The starting design was a 66-residue minibinder that laid two helices and an N-terminal loop against a largely helical face of guanylate kinase from Nematocida.

Target sequence: MQPQFNTLVIAGASGSGKSTIVRHLLHRYPHKFTISVSYTTRTPRENERDGKDYFFITRDKFMEKVKNNEFIEYAEYAENYYGTGIEYKTPQPGKILLLEIEKKGVKSIKESGINAVYVFIYAPMSILHERISQRAIITQDELSKRLMKAKEENFYGHSSEFDKLINNTLLDSAIKEMEAFIKSVFGFV

Starting binder: PEKLRPFSPEELELIRRYWRAKRAAEESGDEDALEEAAELLARLNAVFRRYEDELERYARRARRRR

Co-folded model of the target and the binder:
Amino acid sequence: MQPQFNTLVIAGASGSGKSTIVRHLLHRYPHKFTISVSYTTRTPRENERDGKDYFFITRDKFMEKVKNNEFIEYAEYAENYYGTGIEYKTPQPGKILLLEIEKKGVKSIKESGINAVYVFIYAPMSILHERISQRAIITQDELSKRLMKAKEENFYGHSSEFDKLINNTLLDSAIKEMEAFIKSVFGFV
Amino acid sequence: PEKLRPFSPEELELIRRYWRAKRAAEESGDEDALEEAAELLARLNAVFRRYEDELERYARRARRRR
Repeated sequence: MQPQFNTLVIAGASGSGKSTIVRHLLHRYPHKFTISVSYTTRTPRENERDGKDYFFITRDKFMEKVKNNEFIEYAEYAENYYGTGIEYKTPQPGKILLLEIEKKGVKSIKESGINAVYVFIYAPMSILHERISQRAIITQDELSKRLMKAKEENFYGHSSEFDKLINNTLLDSAIKEMEAFIKSVFGFV
Repeated sequence: PEKLRPFSPEELELIRRYWRAKRAAEESGDEDALEEAAELLARLNAVFRRYEDELERYARRARRRR
């Protein structure tokens, strides 16, 4: 008997369109998924809401949660901490937990004992370079740094850490591939 | 080996040249800037294709080790 998976972990390179695919899944299958809300020490942006985008907490409170083993995974990124709360170890019955995490958290999730499948969303550098350059006015040095980071993320995404690698050059094709994969793995009808 | 190759100095200069040419073409519509941007993009895409070939080889080796 194959184990029944209850969690879908999605990672992706910057500019890969990962969040667009995640939003599609939540919109198309609103009764199939529960998305995690991570904790962060970063201050909220103008359009972000506590308890919806993140649980925005102080660094001291974050470290208290670390000390009390209240995270499945946590990592530092850009001088701030991000963590997935222990409450997500037991997904809601009849729902699939959707974890959108950074690469530093993948090892911790795998070590946690969560019964998950791992998907990486990427795009070739020829696509990412155009997407990154179109987002904002940036310096040549900043563009080079973002491209190097995207290169590193794609390299990680092609590792054996992931069960599925999805090329998001064409959004409609990537969505169809993701839907076929989740239907196969989770048994949607 | 299984380590990430950084951009070479030549690749970084190509990125910088393309970006300058692309901005110039977008701001002015200048025909020389459009031609330079197109040539630089073709060269840049060749660099990215080589990198994608490296990724495919890496992925095949990584799966064989599983």

The binder's loop sat beside the target's Met148 and Lys151, its first helix lay against Gln140 and Leu143, and its second ran past His129 and Met125 toward Phe155 and His158. Here, residues numbered above 66 always belong to the target. All structures and outcomes were computed, and none had experimental support.

## Lysine in place of Arg5

The binder's Arg5 hydrogen-bonded through its backbone to the target's Lys151, with their positive charges close together. Given lysine, the binder was predicted to bind about as well as before, so the starting design remained the baseline. The hydrogen bond persisted, probably because it needed no particular side chain.

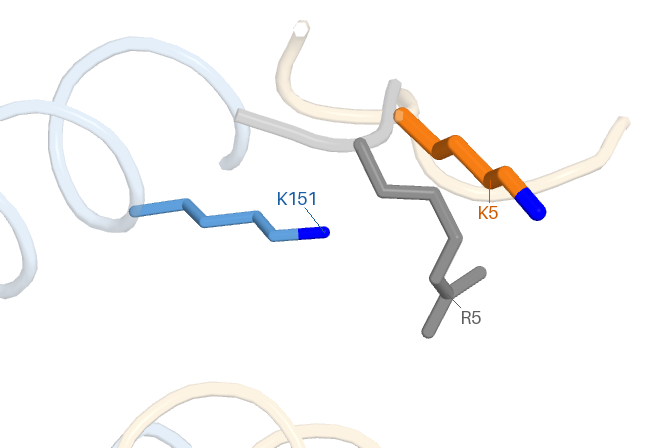
Lysine (orange) in place of Arg5 (gray), beside the target's Lys151 (blue). Throughout, dashed lines are the polar contacts of just the one model drawn; the text follows the consensus of the predictions, so the two can differ.

## Aspartate in place of Pro6, valine in place of Tyr51

Pro6 only grazed Met148 and Lys151, while Tyr51 rested against Met125 and Lys151 and hydrogen-bonded to the latter's backbone. When assessed, the variant's predicted binding was far weaker than the baseline's. No reliable pose emerged. Losing the aromatic ring may have left a gap, but either edit could have been responsible.

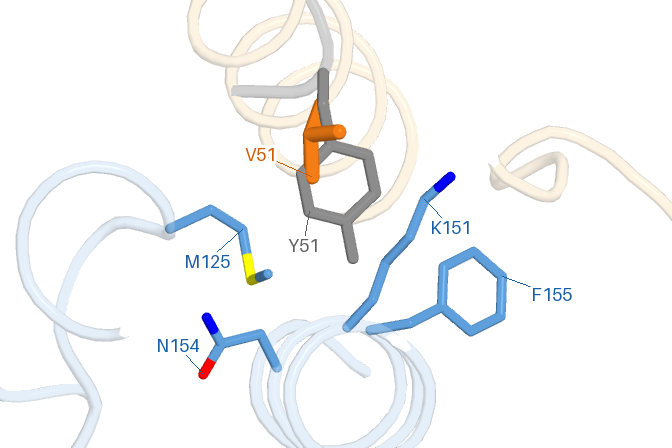
Valine in place of Tyr51, overlaid on the baseline pose near the target's Met125, Lys151, Asn154 and Phe155.

## Lysine in place of Leu4, glycine in place of Arg5

Leu4 nestled among Met148, Lys151, Glu152 and Phe155, next to Arg5's backbone bond. Predicted affinity fell steeply from the baseline, and the binder could not be placed with confidence. Lysine may have suited that partly greasy patch poorly, or glycine may have loosened the loop.

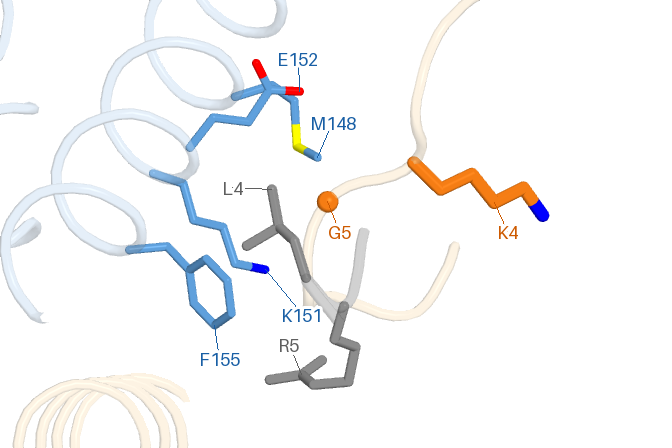
Lysine and glycine in place of Leu4 and Arg5, overlaid on the baseline pose near the target's Met148, Lys151, Glu152 and Phe155.

## Tryptophan in place of Leu4

This variant changed only the leucine that reached Met148 and Phe155. The edit was notable for greatly impairing modelled binding. There was no dependable structure to inspect, but tryptophan was plausibly too bulky for the site.

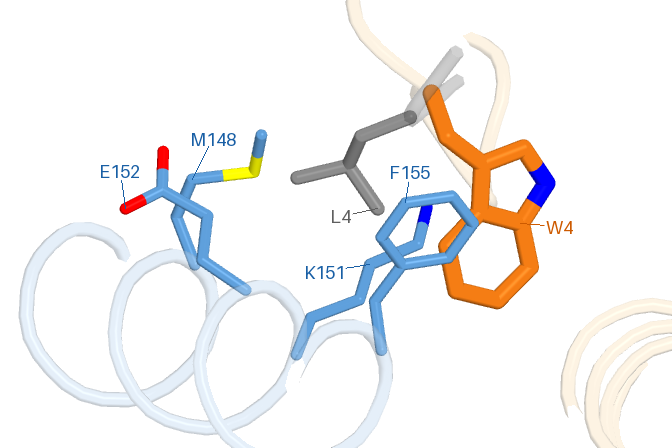
Tryptophan in place of Leu4, overlaid on the baseline pose near the target's Met148, Lys151, Glu152 and Phe155.

## Valine in place of Leu55

Leu55, on the second helix, pressed against Asn154, Phe155 and His158. With valine adopted, the target was expected to be held far more weakly, and the pose was uncertain. Valine is shorter and branches right beside the backbone, which may have cost both reach and helix stability.

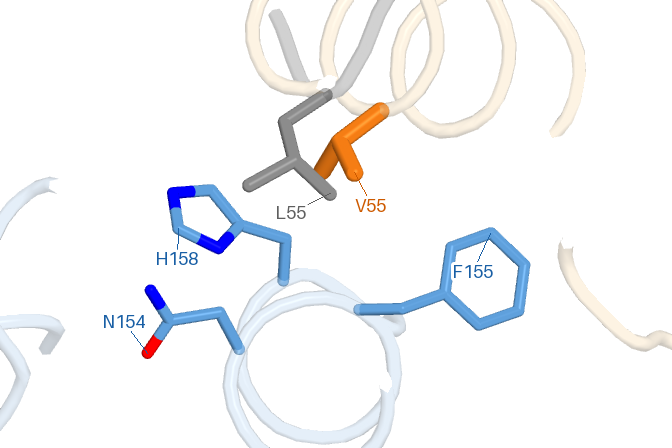
Valine in place of Leu55, with the target's Asn154, Phe155 and His158.

## Isoleucine in place of Glu52, phenylalanine in place of Tyr58

Glu52 touched Pro124 and hydrogen-bonded to Met125's backbone, while Tyr58 lay against Phe155, His158 and Ser159. Given both edits, the binder was predicted to bind far worse, with no convincing placement. Isoleucine cannot make glutamate's hydrogen bond, a possible cause, though the edits were not separated.

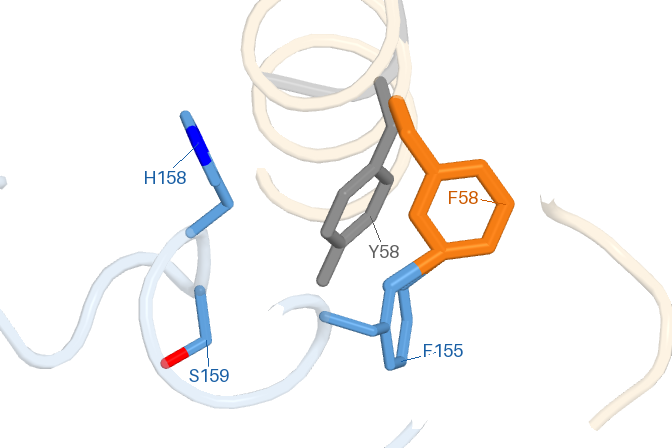
Phenylalanine in place of Tyr58, with the target's Phe155, His158 and Ser159.

## Isoleucine in place of Phe48

Phe48 covered the target's Met125, Ser126 and His129. This variant's computed binding came out far below the baseline's. It yielded no trustworthy pose, perhaps because a smaller, branched side chain could not span the surface beneath the flat ring.

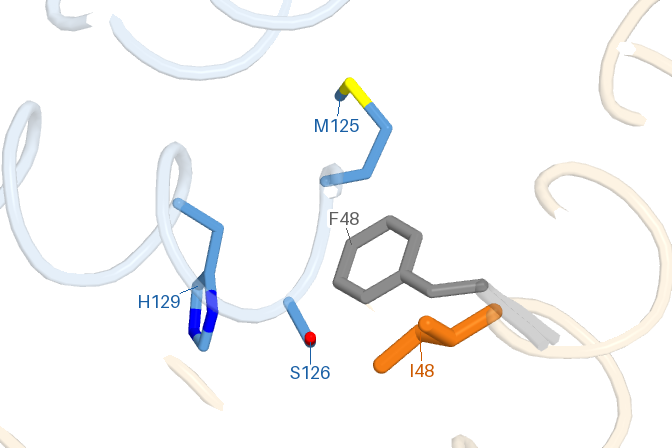
Isoleucine in place of Phe48, overlaid on the baseline pose near the target's Met125, Ser126 and His129.

## Threonine in place of Leu55

This edit returned to the leucine facing Asn154, Phe155 and His158. Predicted affinity showed a large decline, and the binder's position was left unresolved. Threonine shares valine's short, branched shape and adds a hydroxyl, so it probably filled the site poorly too.

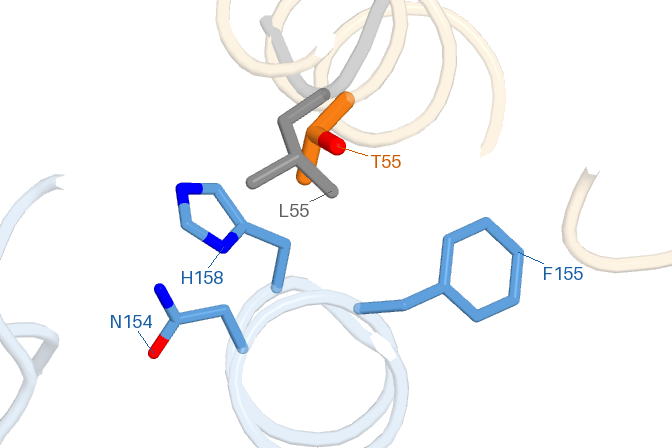
Threonine in place of Leu55, with the target's Asn154, Phe155 and His158.

## Valine in place of Glu52

Here Glu52, which met Pro124 and the backbone of Met125, changed alone. The edit deserved attention because it sharply weakened predicted binding by itself. No pose was credible, but the result suggested that the target's backbone needed a polar partner here.

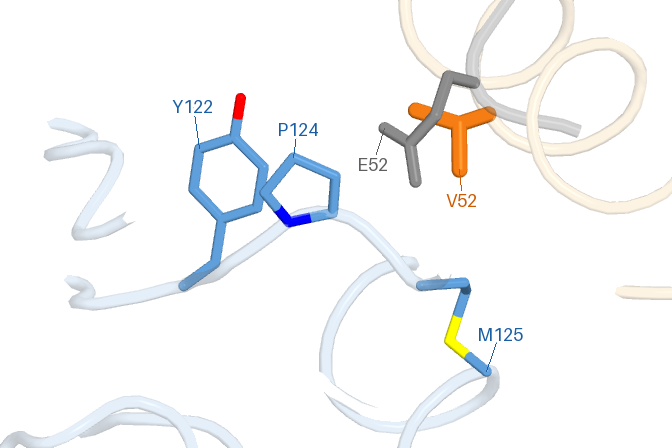
Valine in place of Glu52, overlaid on the baseline pose near the target's Tyr122, Pro124 and Met125.

## Aspartate in place of Glu52, methionine in place of Tyr58

In the baseline, still the starting design, Glu52 bonded to Met125's backbone and Tyr58 touched Phe155, His158 and Ser159. With these edits adopted, the target was expected to be held more tightly, and both were carried into a new baseline.

Asp52 sat against Pro124 and Met125, hydrogen-bonding to the backbones of Met125 and Ser126 and to the Ser126 side chain. Met58 kept Phe155 and His158 but not Ser159. Elsewhere, the binder's Asn45 gained a hydrogen bond to His129, Phe48 reached Leu147, and Tyr18 left His129. The shorter acid may have better capped the target helix starting at Met125, since a helix's first turn exposes backbone NH groups. Neither edit was tried alone, so neither could claim the gain.

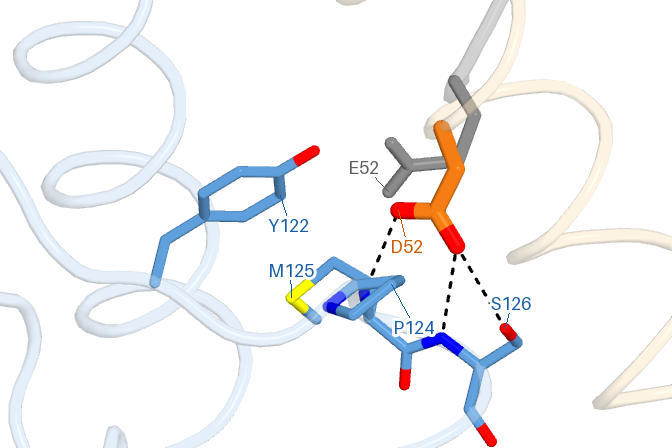
Aspartate in place of Glu52, with the target's Tyr122, Pro124, Met125 and Ser126.

## Phenylalanine in place of Tyr51

Tyr51 leaned on Met125 and Lys151 and hydrogen-bonded to the Lys151 backbone. Given phenylalanine, the binder was predicted to bind better, and this variant became the baseline.

Phe51 kept both packing partners without the hydrogen bond. The binder's Ala62 gained contact with Ser160, while Arg5 lost its bond to Lys151. The ring was apparently what mattered, and the hydroxyl may not have repaid the cost of removing it from water.

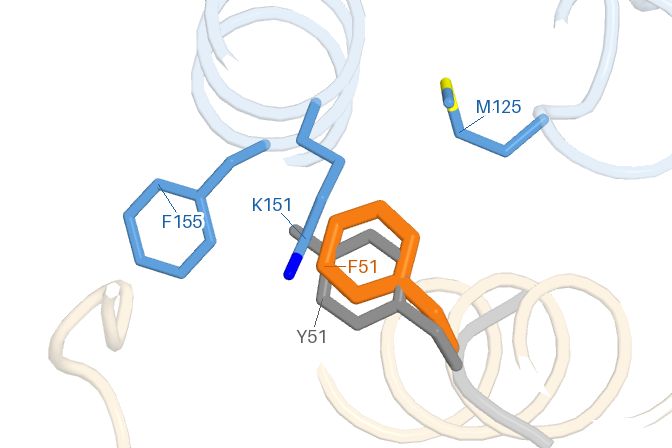
Phenylalanine in place of Tyr51, with the target's Met125, Lys151 and Phe155.

## Glycine in place of Leu44, valine in place of Ala59

Leu44 touched the target's His129, and Ala59 its His158. On assessment, modelled binding was far weaker than the new baseline's, with no reliable pose. Glycine may have removed packing and destabilized the helix, or valine may have crowded His158.

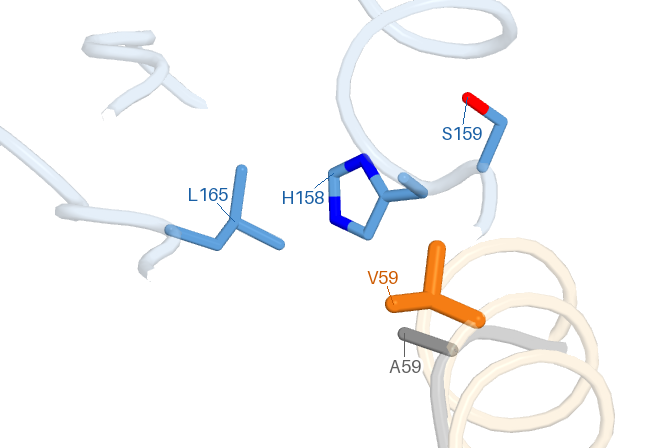
Valine in place of Ala59, overlaid on the baseline pose near the target's His158, Ser159 and Leu165.

## Isoleucine in place of Leu55

The leucine against Asn154, Phe155 and His158 was exchanged for its isomer. Predicted affinity dropped far below the baseline.

Ile55 kept the same partners, but Leu4 lost Met148, and the binder's Ile15 lost Leu143 and Leu147. Arg5 regained its bond to Lys151, and Tyr18 its contact with His129. The local contacts did not explain the drop, though branching nearer the backbone may have disturbed packing farther away.

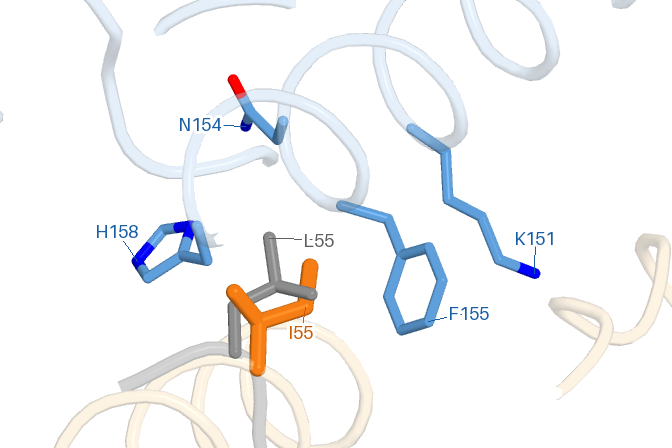
Isoleucine in place of Leu55, with the target's Lys151, Asn154, Phe155 and His158.

## Arginine in place of Glu26, isoleucine in place of Leu55

Glu26, on the first helix, had no lasting contact with the target, while Leu55 occupied its site beside Phe155. The pair was instructive because it greatly impaired computed binding.

Arg26 found no steady partner, and Ile55 kept leucine's neighbours. Gains elsewhere included a hydrogen bond from the binder's Trp19 to His129, but Leu4 lost Met148, Ile15 lost Leu143, and Trp19 lost Thr139. Isoleucine was the likely cause, given its effect alone.

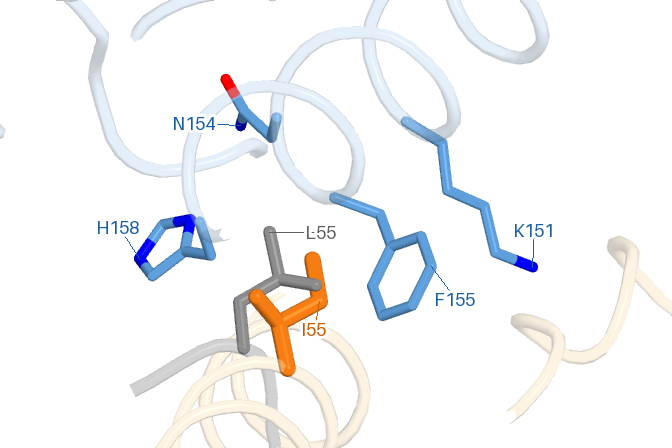
Isoleucine in place of Leu55 in the variant carrying Arg26, with the target's Lys151, Asn154, Phe155 and His158.

## Valine in place of Phe7

Phe7, in the binder's loop, spanned Leu147, Met148 and Lys151. With valine adopted, the expected hold on the target was far weaker.

Val7 reached only Leu147, and the binder shifted. Its Leu12 met Gln140 and Leu143, but Ile15 lost Leu147, and Trp19 lost Thr139 and Gln140. The large ring probably helped seat both the loop and the first helix.

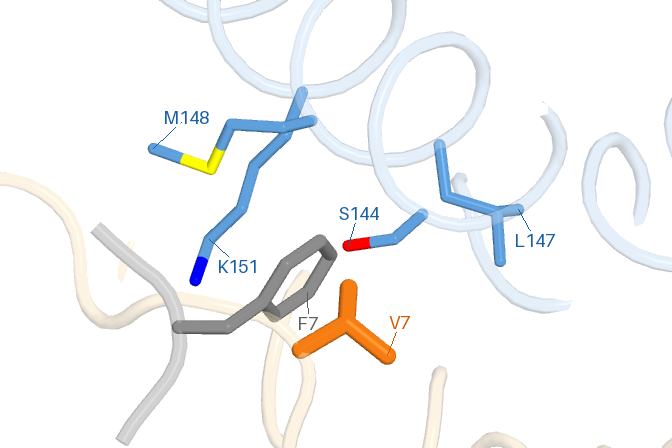
Valine in place of Phe7, with the target's Ser144, Leu147, Met148 and Lys151.

## Arginine in place of Glu39, isoleucine in place of Leu55

Glu39, on the second helix, made no persistent target contact, whereas Leu55 met Asn154, Phe155 and His158. Given these edits, the binder was predicted to bind far worse than the baseline.

Arg39 stayed unengaged, and Ile55 added Lys151 as the binder moved. Despite some gains elsewhere, Phe7 lost Lys151 and Ile15 lost Leu143 and Leu147. Isoleucine again seemed sufficient to explain the decline.

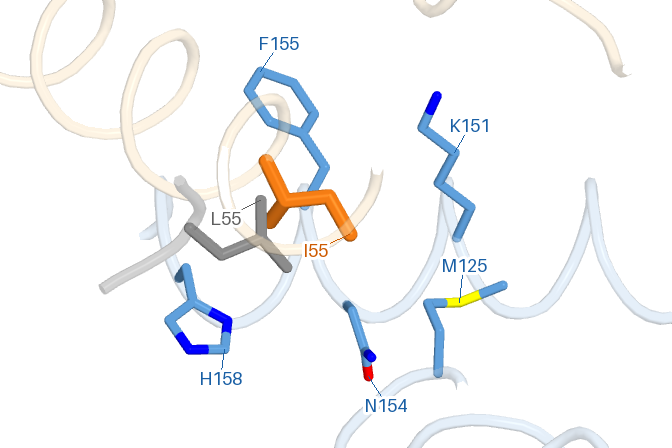
Isoleucine in place of Leu55 in the variant carrying Arg39, with the target's Met125, Lys151, Asn154, Phe155 and His158.

## What this target wants

The best design carried aspartate in place of Glu52, methionine in place of Tyr58 and phenylalanine in place of Tyr51. It had a confidently modelled interface and was predicted to bind far better than the start.

Final binder: PEKLRPFSPEELELIRRYWRAKRAAEESGDEDALEEAAELLARLNAVFRRFDDELERMARRARRRR

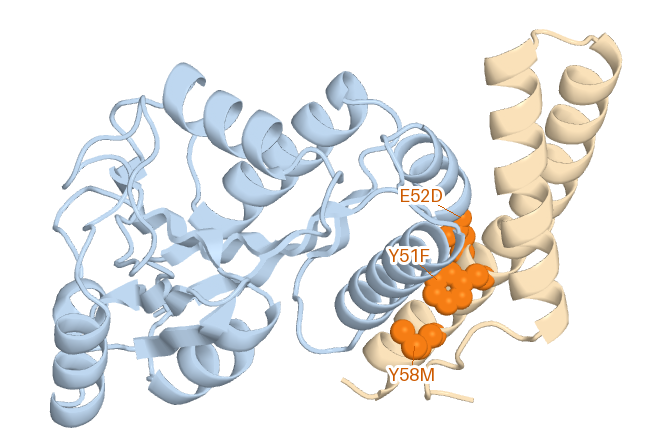
The final complex, with the target pale blue, the binder pale orange, and its Phe51, Asp52 and Met58 side chains as orange spheres.

The predictions favored closely fitted hydrophobic side chains on the binder: Leu4 and Phe7 around the target's Met148 and Lys151, phenylalanines at 48 and 51 against Met125, and leucine at 55 against Asn154, Phe155 and His158. Ile15 and Trp19 added packing on Leu143, although neither was edited. At the start of the target's Met125 helix, the favored partner was a short hydrogen-bond acceptor, Asp52, tested only alongside a flexible Met58 by Phe155 and His158.

The predictions disfavored side chains branched next to the backbone at 7, 48, 52 and 55, as well as tryptophan at 4. Being hydrophobic was not enough on this surface, where even exchanging leucine for isoleucine carried a large predicted cost.